# Side-chain replacements in a helical minibinder

The starting design was a 102-residue helical minibinder that had no reliably predicted position on its target, a putative (5-formylfuran-3-yl)methyl phosphate synthase from *Methylorubrum extorquens*.

Target sequence: MSDIVSISSARPRLLVSVRGPDEALTALRAGADLIDAKDPERGALGALPPETVRAIVAGVGGRAVTSAVAGDGTGREIAAAIATIAATGVDFIKIAVGGADDAALAEAAAQAPGRVIGVLFAEDDVAEDGPARLAAAGFVGAMIDTRGKSGTTLTSLMAAPQLAAFVAGCRTHGLMSGLAGSLGLGDIPVLARLDPDYLGFRGGLCRASDRRQALDGARVAQAVEAMRAGPRADAA

Starting binder sequence: SDEHVQYLIELINELMDEAQDLVERAEKLIRSGNPEEAEYLAEEATKLIVLIRFLIQYADFLAEKGDPELAEKLQEYIDRATEILTELQDALSKLKEILEKQ

Computed backbone of the complex, before any changes:
């Protein structure tokens, strides 16, 4: 079992999206649990070049869990992208799964068995059976993120019972669960109550809270402290 | 569990304290009219409004699933948080008026 799904921990892990090895080292030194390779200039789920992902993996050197975005959609293009990213050595590969039928989901997951995380966008209709469908297709995890990056946050787009049901669904079906979407430090104690496996950040941990600016190591350290300070949301 | 409910109550109280402080600072700012400070407080108020509303939703969710004693206890905090939320929204409106008069 990977460190990010340890049941004995019962606390969310900190995922930080980075655009290169320098930021990966910044996040690692500050204490991030999962280092996610993502291009902030290419929309909500932008893939970095494979050589950049490799450099991130090498720089992390096994000291944290790694993930990387492969992209959006399904079909031959996403299958090739998953295979390309899988070859970089990242632990997990993230793809957007909106609109895909069960066969397309299964084909995508098969490209990197046990390593593919499905991203659902809060702006879309997040179906209650989404976790069940992803688990049946062979995904290792599921997360909710936001498509728009204009300041609309996860908690403004989805009500607490919807997010709670998503996390509970992931747990029921053995999926790693993640919550992201323009999160800031103040969101941590609130979302931790839902007991996700991780909370994902970039913009709120960058200079001026701008996802296109450099990652700020001090803000990453503040997020780490916030993750450690709260009581466990559910001990059962 | 009782532990989780107690931690939720502590978080609600913490956010209500932050909201009350912000409302007081906004009231003082309205008398001075500093536009840079008004923009900062408006941004902070917007963030708190979202978080407090989310916690009210979660507390309502727990109260609906809980026994009558838990529901009554949570309702007390929900009512107080709703009152503070109203004050924050009023403060935000006044801060925006200052910014629009720039």
């Amino acid at each position: 079992m990977s460190d990010i799904v340890s049941i004995s921990s019962a606390r969310p892990r900190l995922l930080v999206s980075v655009r290169g090895p320098d930021e990966a080292l910044t996040a690692l030194r500050a204490g991030a649990d999962l280092i996610d390779a993502k291009d902030p200039e290419r929309g909500a789920l932008g893939a970095l070049p494979p050589e950049t992902v490799r450099a991130i993996v090498a720089g992390v050197g096994g000291r944290a869990v790694t993930s990387a975005v492969a992209g959006d959609g399904t079909g031959r293009e996403i299958a090739a992208a998953i295979a390309t990213i899988a070859a970089t050595g990242v632990d997990f590969i993230k793809i957007a799964v909106g609109g895909a039928d069960d066969a397309a989901l299964a084909e995508a997951a098969a490209q990197a068995p046990g390593r593919v995380i499905g991203v659902l966008f809060a702006e879309d209709d997040v179906a209650e059976d989404g976790p069940a469908r992803l688990a049946a297709a062979g995904f290792v995890g599921a997360m909710i993120d936001t498509r728009g990056k204009s300041g609309t946050t996860l908690t403004s787009l989805m009500a607490a019972p919807q997010l709670a049901a998503f996390v509970a669904g992931c747990r029921t079906h053995g999926l790693m669960s993640g919550l992201a979407g323009s999160l800031g430090l103040g969101d941590i104690p609130v979302l931790a109550r839902l007991d996700p496996d991780y909370l994902g950040f970039r913009g709120g941990l960058c200079r001026a809270s701008d996802r296109r600016q450099a990652l700020d190591g001090a803000r990453v350290a503040q997020a780490v402290e916030a993750m450690r300070a709260g009581p466990r949301a559910d001990a059962a | 569990s009782d532990e989780h409910v107690q931690y939720l109550i502590e978080l609600i109280n913490e956010l209500m304290d932050e909201a009350q402080d912000l409302v007081e600072r906004a009231e003082k700012l309205i008398r001075s009219g500093n536009p840079e400070e008004a923009e900062y407080l408006a941004e902070e108020a917007t963030k708190l409004i979202v978080l407090i509303r989310f916690l009210i939703q979660y507390a309502d969710f727990l109260a609906e699933k809980g026994d009558p004693e838990l529901a009554e206890k949570l309702q007390e905090y929900i009512d107080r948080a709703t009152e503070i939320l109203t004050e924050l929204q009023d403060a935000l409106s006044k801060l925006k008026e200052i910014l629009e008069k720039q």

All structures and outcomes described here are computed predictions, untested by experiment. Each variant was made from, and compared with, the best design so far, called the reference. Replacements always refer to the binder.

## K47R/Q57E

The predicted effect of K47R/Q57E on binding was favorable. The binder now took a defined position, with E57 in its second helix resting against target A159 and hydrogen bonding to the backbone of target A160. R47, in the same helix, had no consistent partner. A carboxylate is well suited to accepting a backbone hydrogen bond, but the gain could not be assigned to either replacement alone. Both were carried forward.

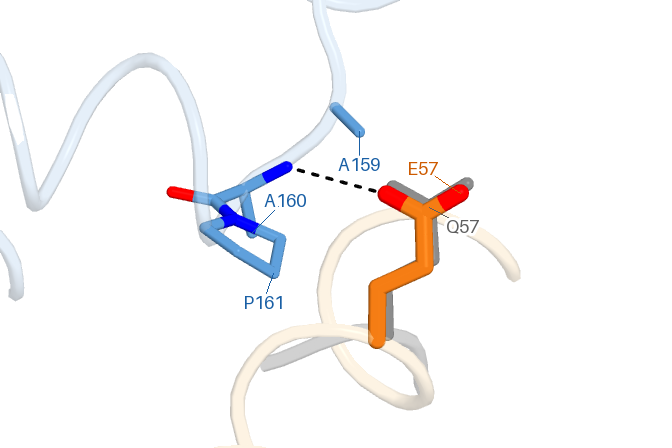
Q57E is shown with the old side chain in gray, the new one in orange, and target A159, A160 and P161 in blue. Dashes in these pictures mark polar contacts in a single prediction; some don't hold up in repeat predictions, and the text doesn't count them.

## R47K/L51W

After R47K/L51W, the modelled interface was far less stable. L51 had only grazed target T155, G186, D187 and V190, and the variant could not be placed reliably. Tryptophan may have been too bulky there, although the return to lysine at 47 could also have been responsible. Neither replacement was kept.

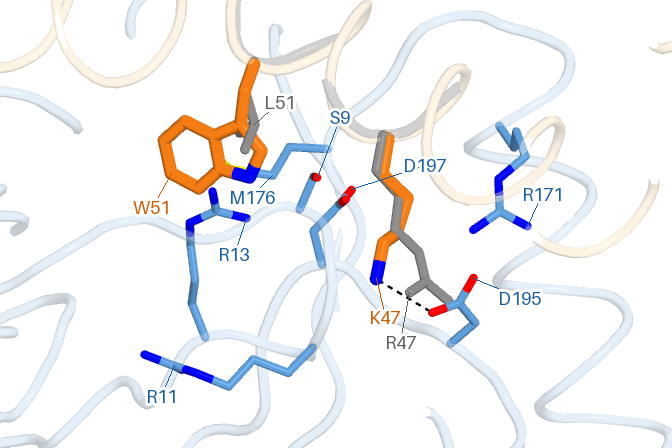
R47K/L51W is shown with the old binder laid onto the new pose, alongside target residues including R13, R171 and D195.

## L11M/R47K

L11M/R47K gave a far worse predicted binder. In the reference, L11 of the first helix lay against target P189 and V190, a nonpolar patch suited to leucine. The variant had no dependable pose, and the effect of the more flexible methionine could not be separated from that of losing R47. The reference stood.

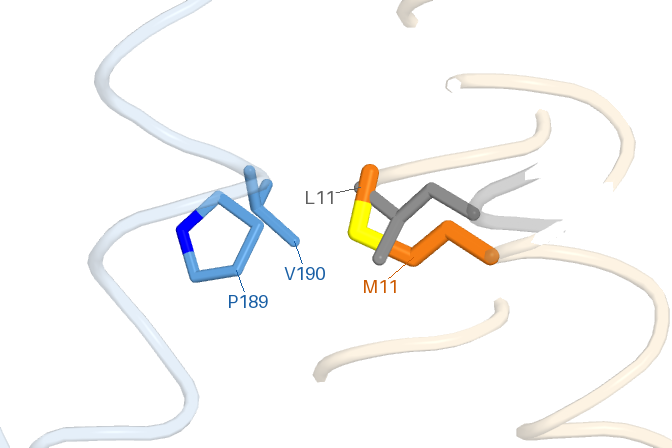
L11M is shown with target P189 and V190.

## L11F/R47K

With L11F/R47K, computed affinity fell steeply. A rigid ring replaced the leucine beside target P189 and V190, and no clear binding arrangement emerged. Poor fit was one possible cause, but R47K again confounded the comparison. The pair was discarded.

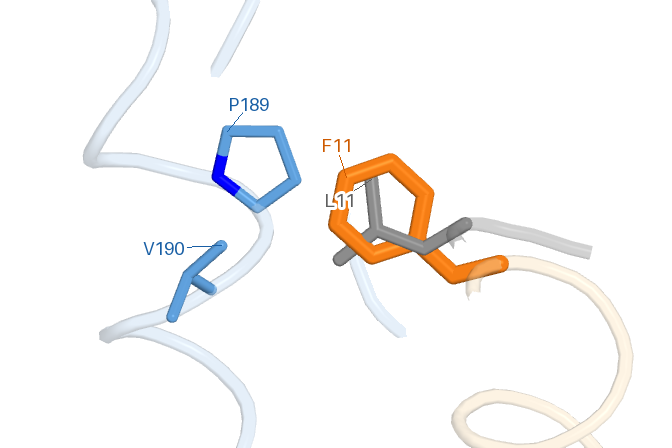
L11F is shown with target P189 and V190.

## L55I/F61S

Once L55I/F61S was made, the binder was expected to grip more loosely than the reference. L55 had touched target V190, while F61 had covered target P161 and A164; the variant's placement was uncertain. Serine offers little nonpolar surface, and β-branched isoleucine suits a helix less well than leucine, so either might have contributed. Neither was retained.

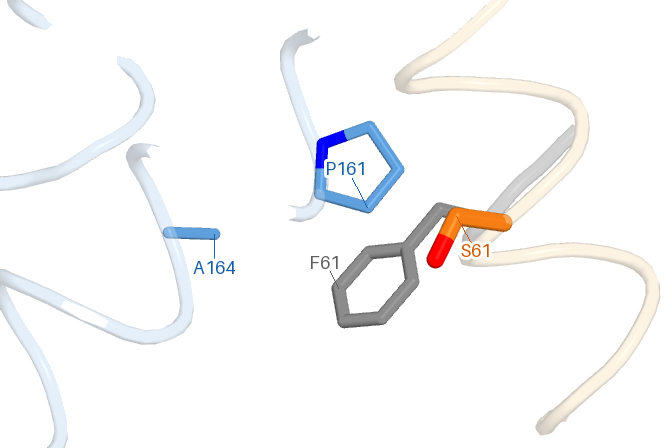
F61S is shown with target P161 and A164.

## V50E/F61Y

The predicted outcome for V50E/F61Y, relative to the reference, was a gain. V50 had leaned on target T155 and S156, whereas E50 kept the S156 contact and hydrogen bonded to target T153. Y61 preserved the ring's packing against target P161 and A164. A polar side chain at 50 plausibly suited its hydroxyl-rich surroundings, although neither replacement was made alone. This variant became the reference.

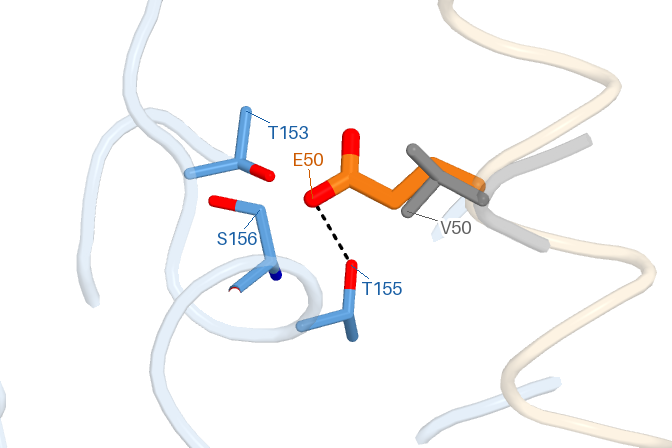
V50E is shown with target T153, T155 and S156.

## Y61S

The computed effect of Y61S on binding was strongly unfavorable. Without the ring that had covered target P161 and A164, the binder lost its defined position. Aromatic rings pack well against proline, and serine was probably too small to substitute, consistent with the earlier L55I/F61S result. Y61 stayed.

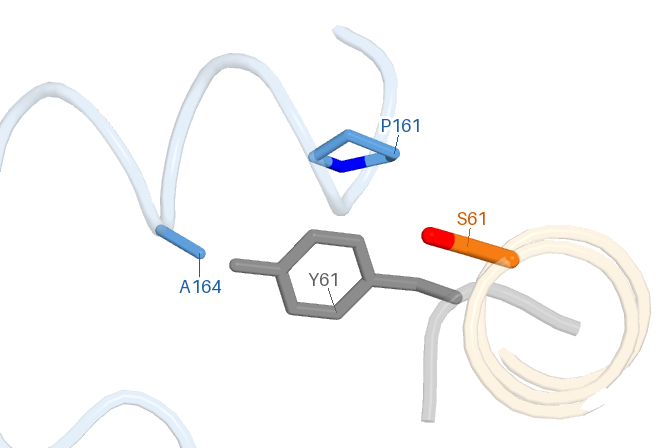
Y61S is shown with target P161 and A164.

## L11F

After L11F alone, the predicted interface was much less stable. Leucine's contacts with target P189 and V190 gave way to an uncertain pose, this time with R47 present. Phenylalanine was therefore harmful in its own right, perhaps because the patch could not accommodate its broad, flat ring. L11 was retained.

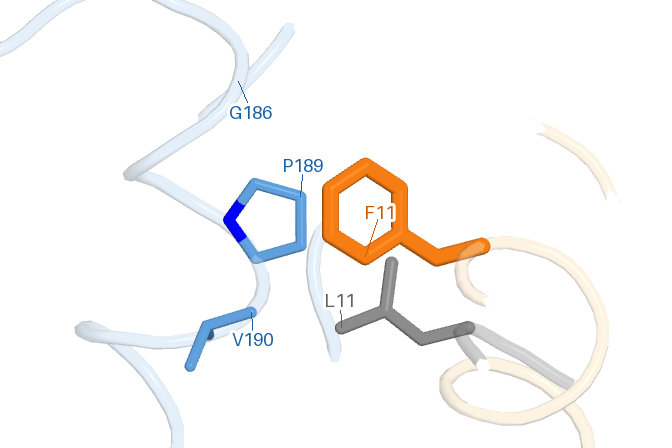
L11F is shown with target G186, P189 and V190.

## H4D

H4D gave a far better predicted binder. Near the beginning of the first helix, H4 had rested against target R193; D4 instead formed a salt bridge with target R232. A negative charge probably complemented this arginine-bearing edge of the site better than a largely neutral histidine. H4D was carried into the new reference.

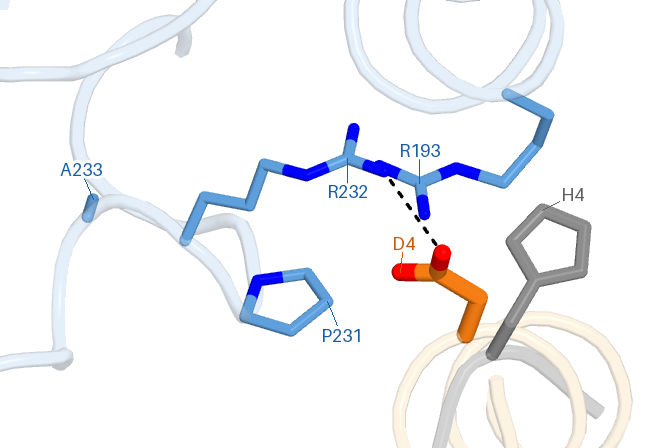
H4D is shown with target R193, P231, R232 and A233.

## R47N/F54V

With R47N/F54V, modelled affinity dropped sharply. F54 had sat at the center of the interface among target T155, A160, L163, V190, L191 and L194, and the variant found no convincing placement. Valine was probably too short to fill this mostly hydrophobic site, but the simultaneous loss of R47 prevented a firm attribution. Both replacements were rejected.

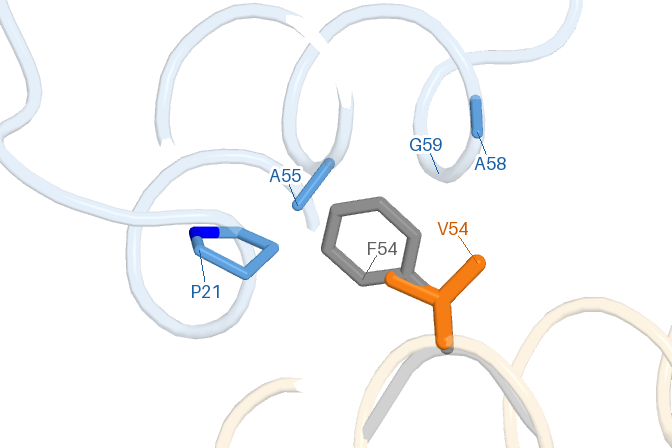
F54V is shown with the old binder laid onto the new pose, alongside target P21, A55, A58 and G59.

## Y7Q/Y58D

Once Y7Q/Y58D was made, the binder was expected to hold about as tightly as the reference. Y7 had lain across target R193, G230 and P231, of which Q7 reached only R193. Y58 had contacted target A160, R193 and L194 and hydrogen bonded to the R193 backbone; D58 kept the A160 contact and formed a salt bridge with R193.

Other contacts shifted too. Binder D4 switched its salt bridge from target R232 to R193, which binder L8 and L11 now also touched. Binder L11 lost target V190, and binder F54 lost target L191. The new charge pairing may have offset the lost packing. The reference was unchanged.

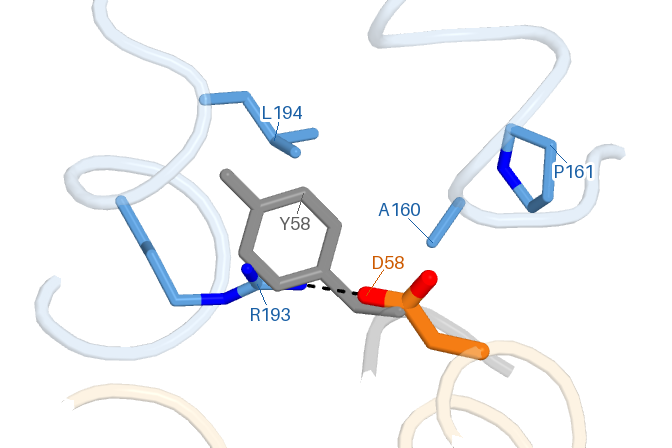
Y58D is shown with target A160, P161, R193 and L194.

## E50T

The predicted outcome for E50T was essentially a tie with the reference. T50 gave up the hydrogen bond to target T153 and sat against target T155 and S156, as valine had. The salt bridge from binder D4 to target R232 also disappeared, as did the contact of binder F54 with target L194. The contacts did not explain why these losses cost so little. E50 remained.

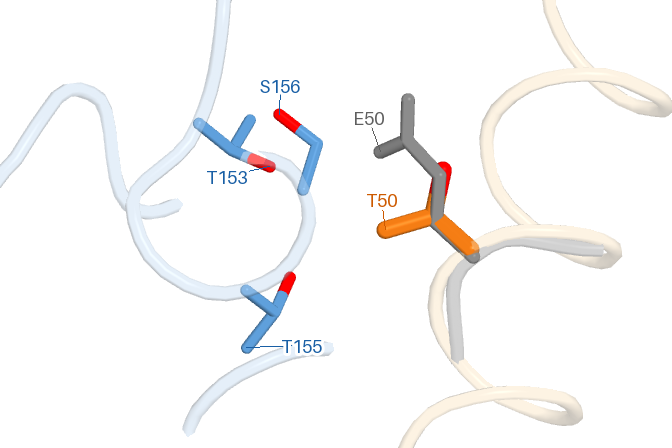
E50T is shown with target T153, T155 and S156.

## R47D

The modelled effect of R47D on binding was strongly unfavorable. R47 had made no persistent contact, yet with aspartate the binder no longer settled on the target, so direct contacts offered no explanation. Longer-range electrostatics may have mattered, but designs with positively charged lysine here had also lacked a clear pose, albeit with other differences present. R47 was kept.

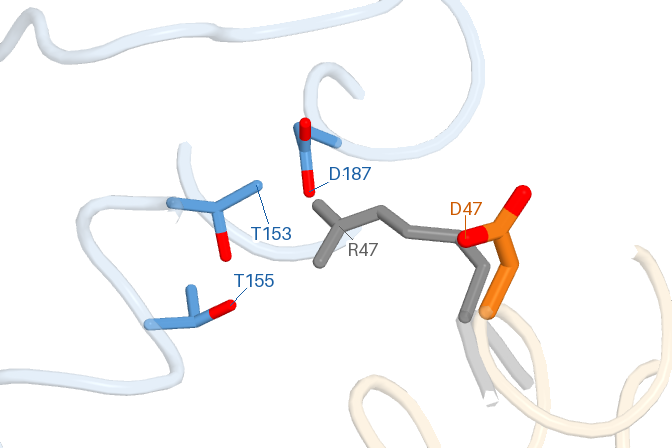
R47D is shown with target T153, T155 and D187.

## Y58Q

After Y58Q, the computed interface was far less stable. Tyrosine had supplied packing against target A160, R193 and L194, plus a backbone hydrogen bond; glutamine left the pose unresolved. Aspartate had been tolerated here alongside Y7Q, possibly because it offered a salt bridge that neutral glutamine could not. Y58 was retained.

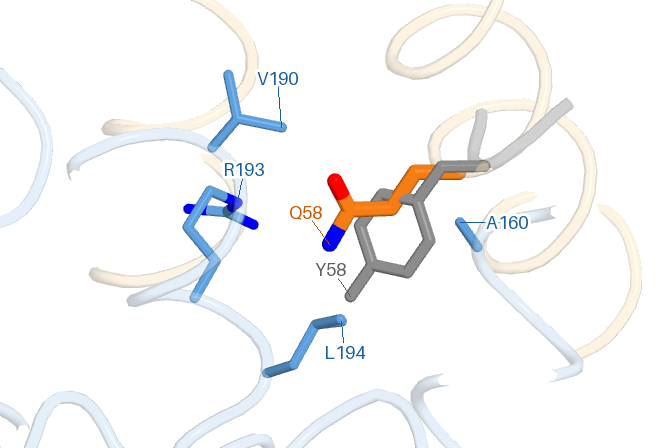
Y58Q is shown with target A160, V190, R193 and L194.

## H4D/K47R/V50E/Q57E/F61Y

The best design overall carried these five replacements. It was predicted to bind far better than the starting design, with moderate confidence in its modelled interface.

Final binder sequence: SDEDVQYLIELINELMDEAQDLVERAEKLIRSGNPEEAEYLAEEATRLIELIRFLIEYADYLAEKGDPELAEKLQEYIDRATEILTELQDALSKLKEILEKQ

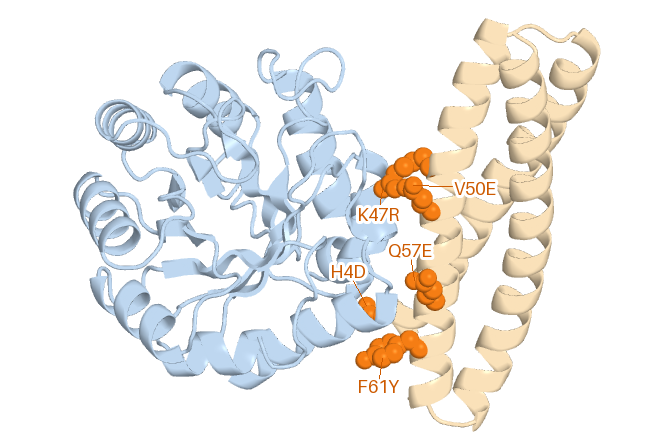
The final complex is shown with the target in pale blue, the binder in pale orange, and side chains that differ from the start as orange spheres.

## What this target wants from a binder

The predictions favored a nonpolar center built from two binder helices. F54 occupied the site around target L163, V190 and L194, with L51 and L55 against target V190 and L11 against target P189 and V190. Tyrosines flanked this center: Y61 at target P161, Y58 at target R193 and L194, and Y7 at target P231.

Around the rim, the models favored acidic side chains, most clearly D4 near target R232, together with E57 at the backbone of target A160. Position 50 accepted glutamate or threonine, and arginine was preferred at 47 despite having no steady partner.

The single replacements argued against phenylalanine at 11, aspartate at 47, glutamine at 58 and serine at 61. Methionine at 11, lysine or asparagine at 47, tryptophan at 51, valine at 54 and isoleucine at 55 were disfavored only in combination, so their individual costs remained uncertain.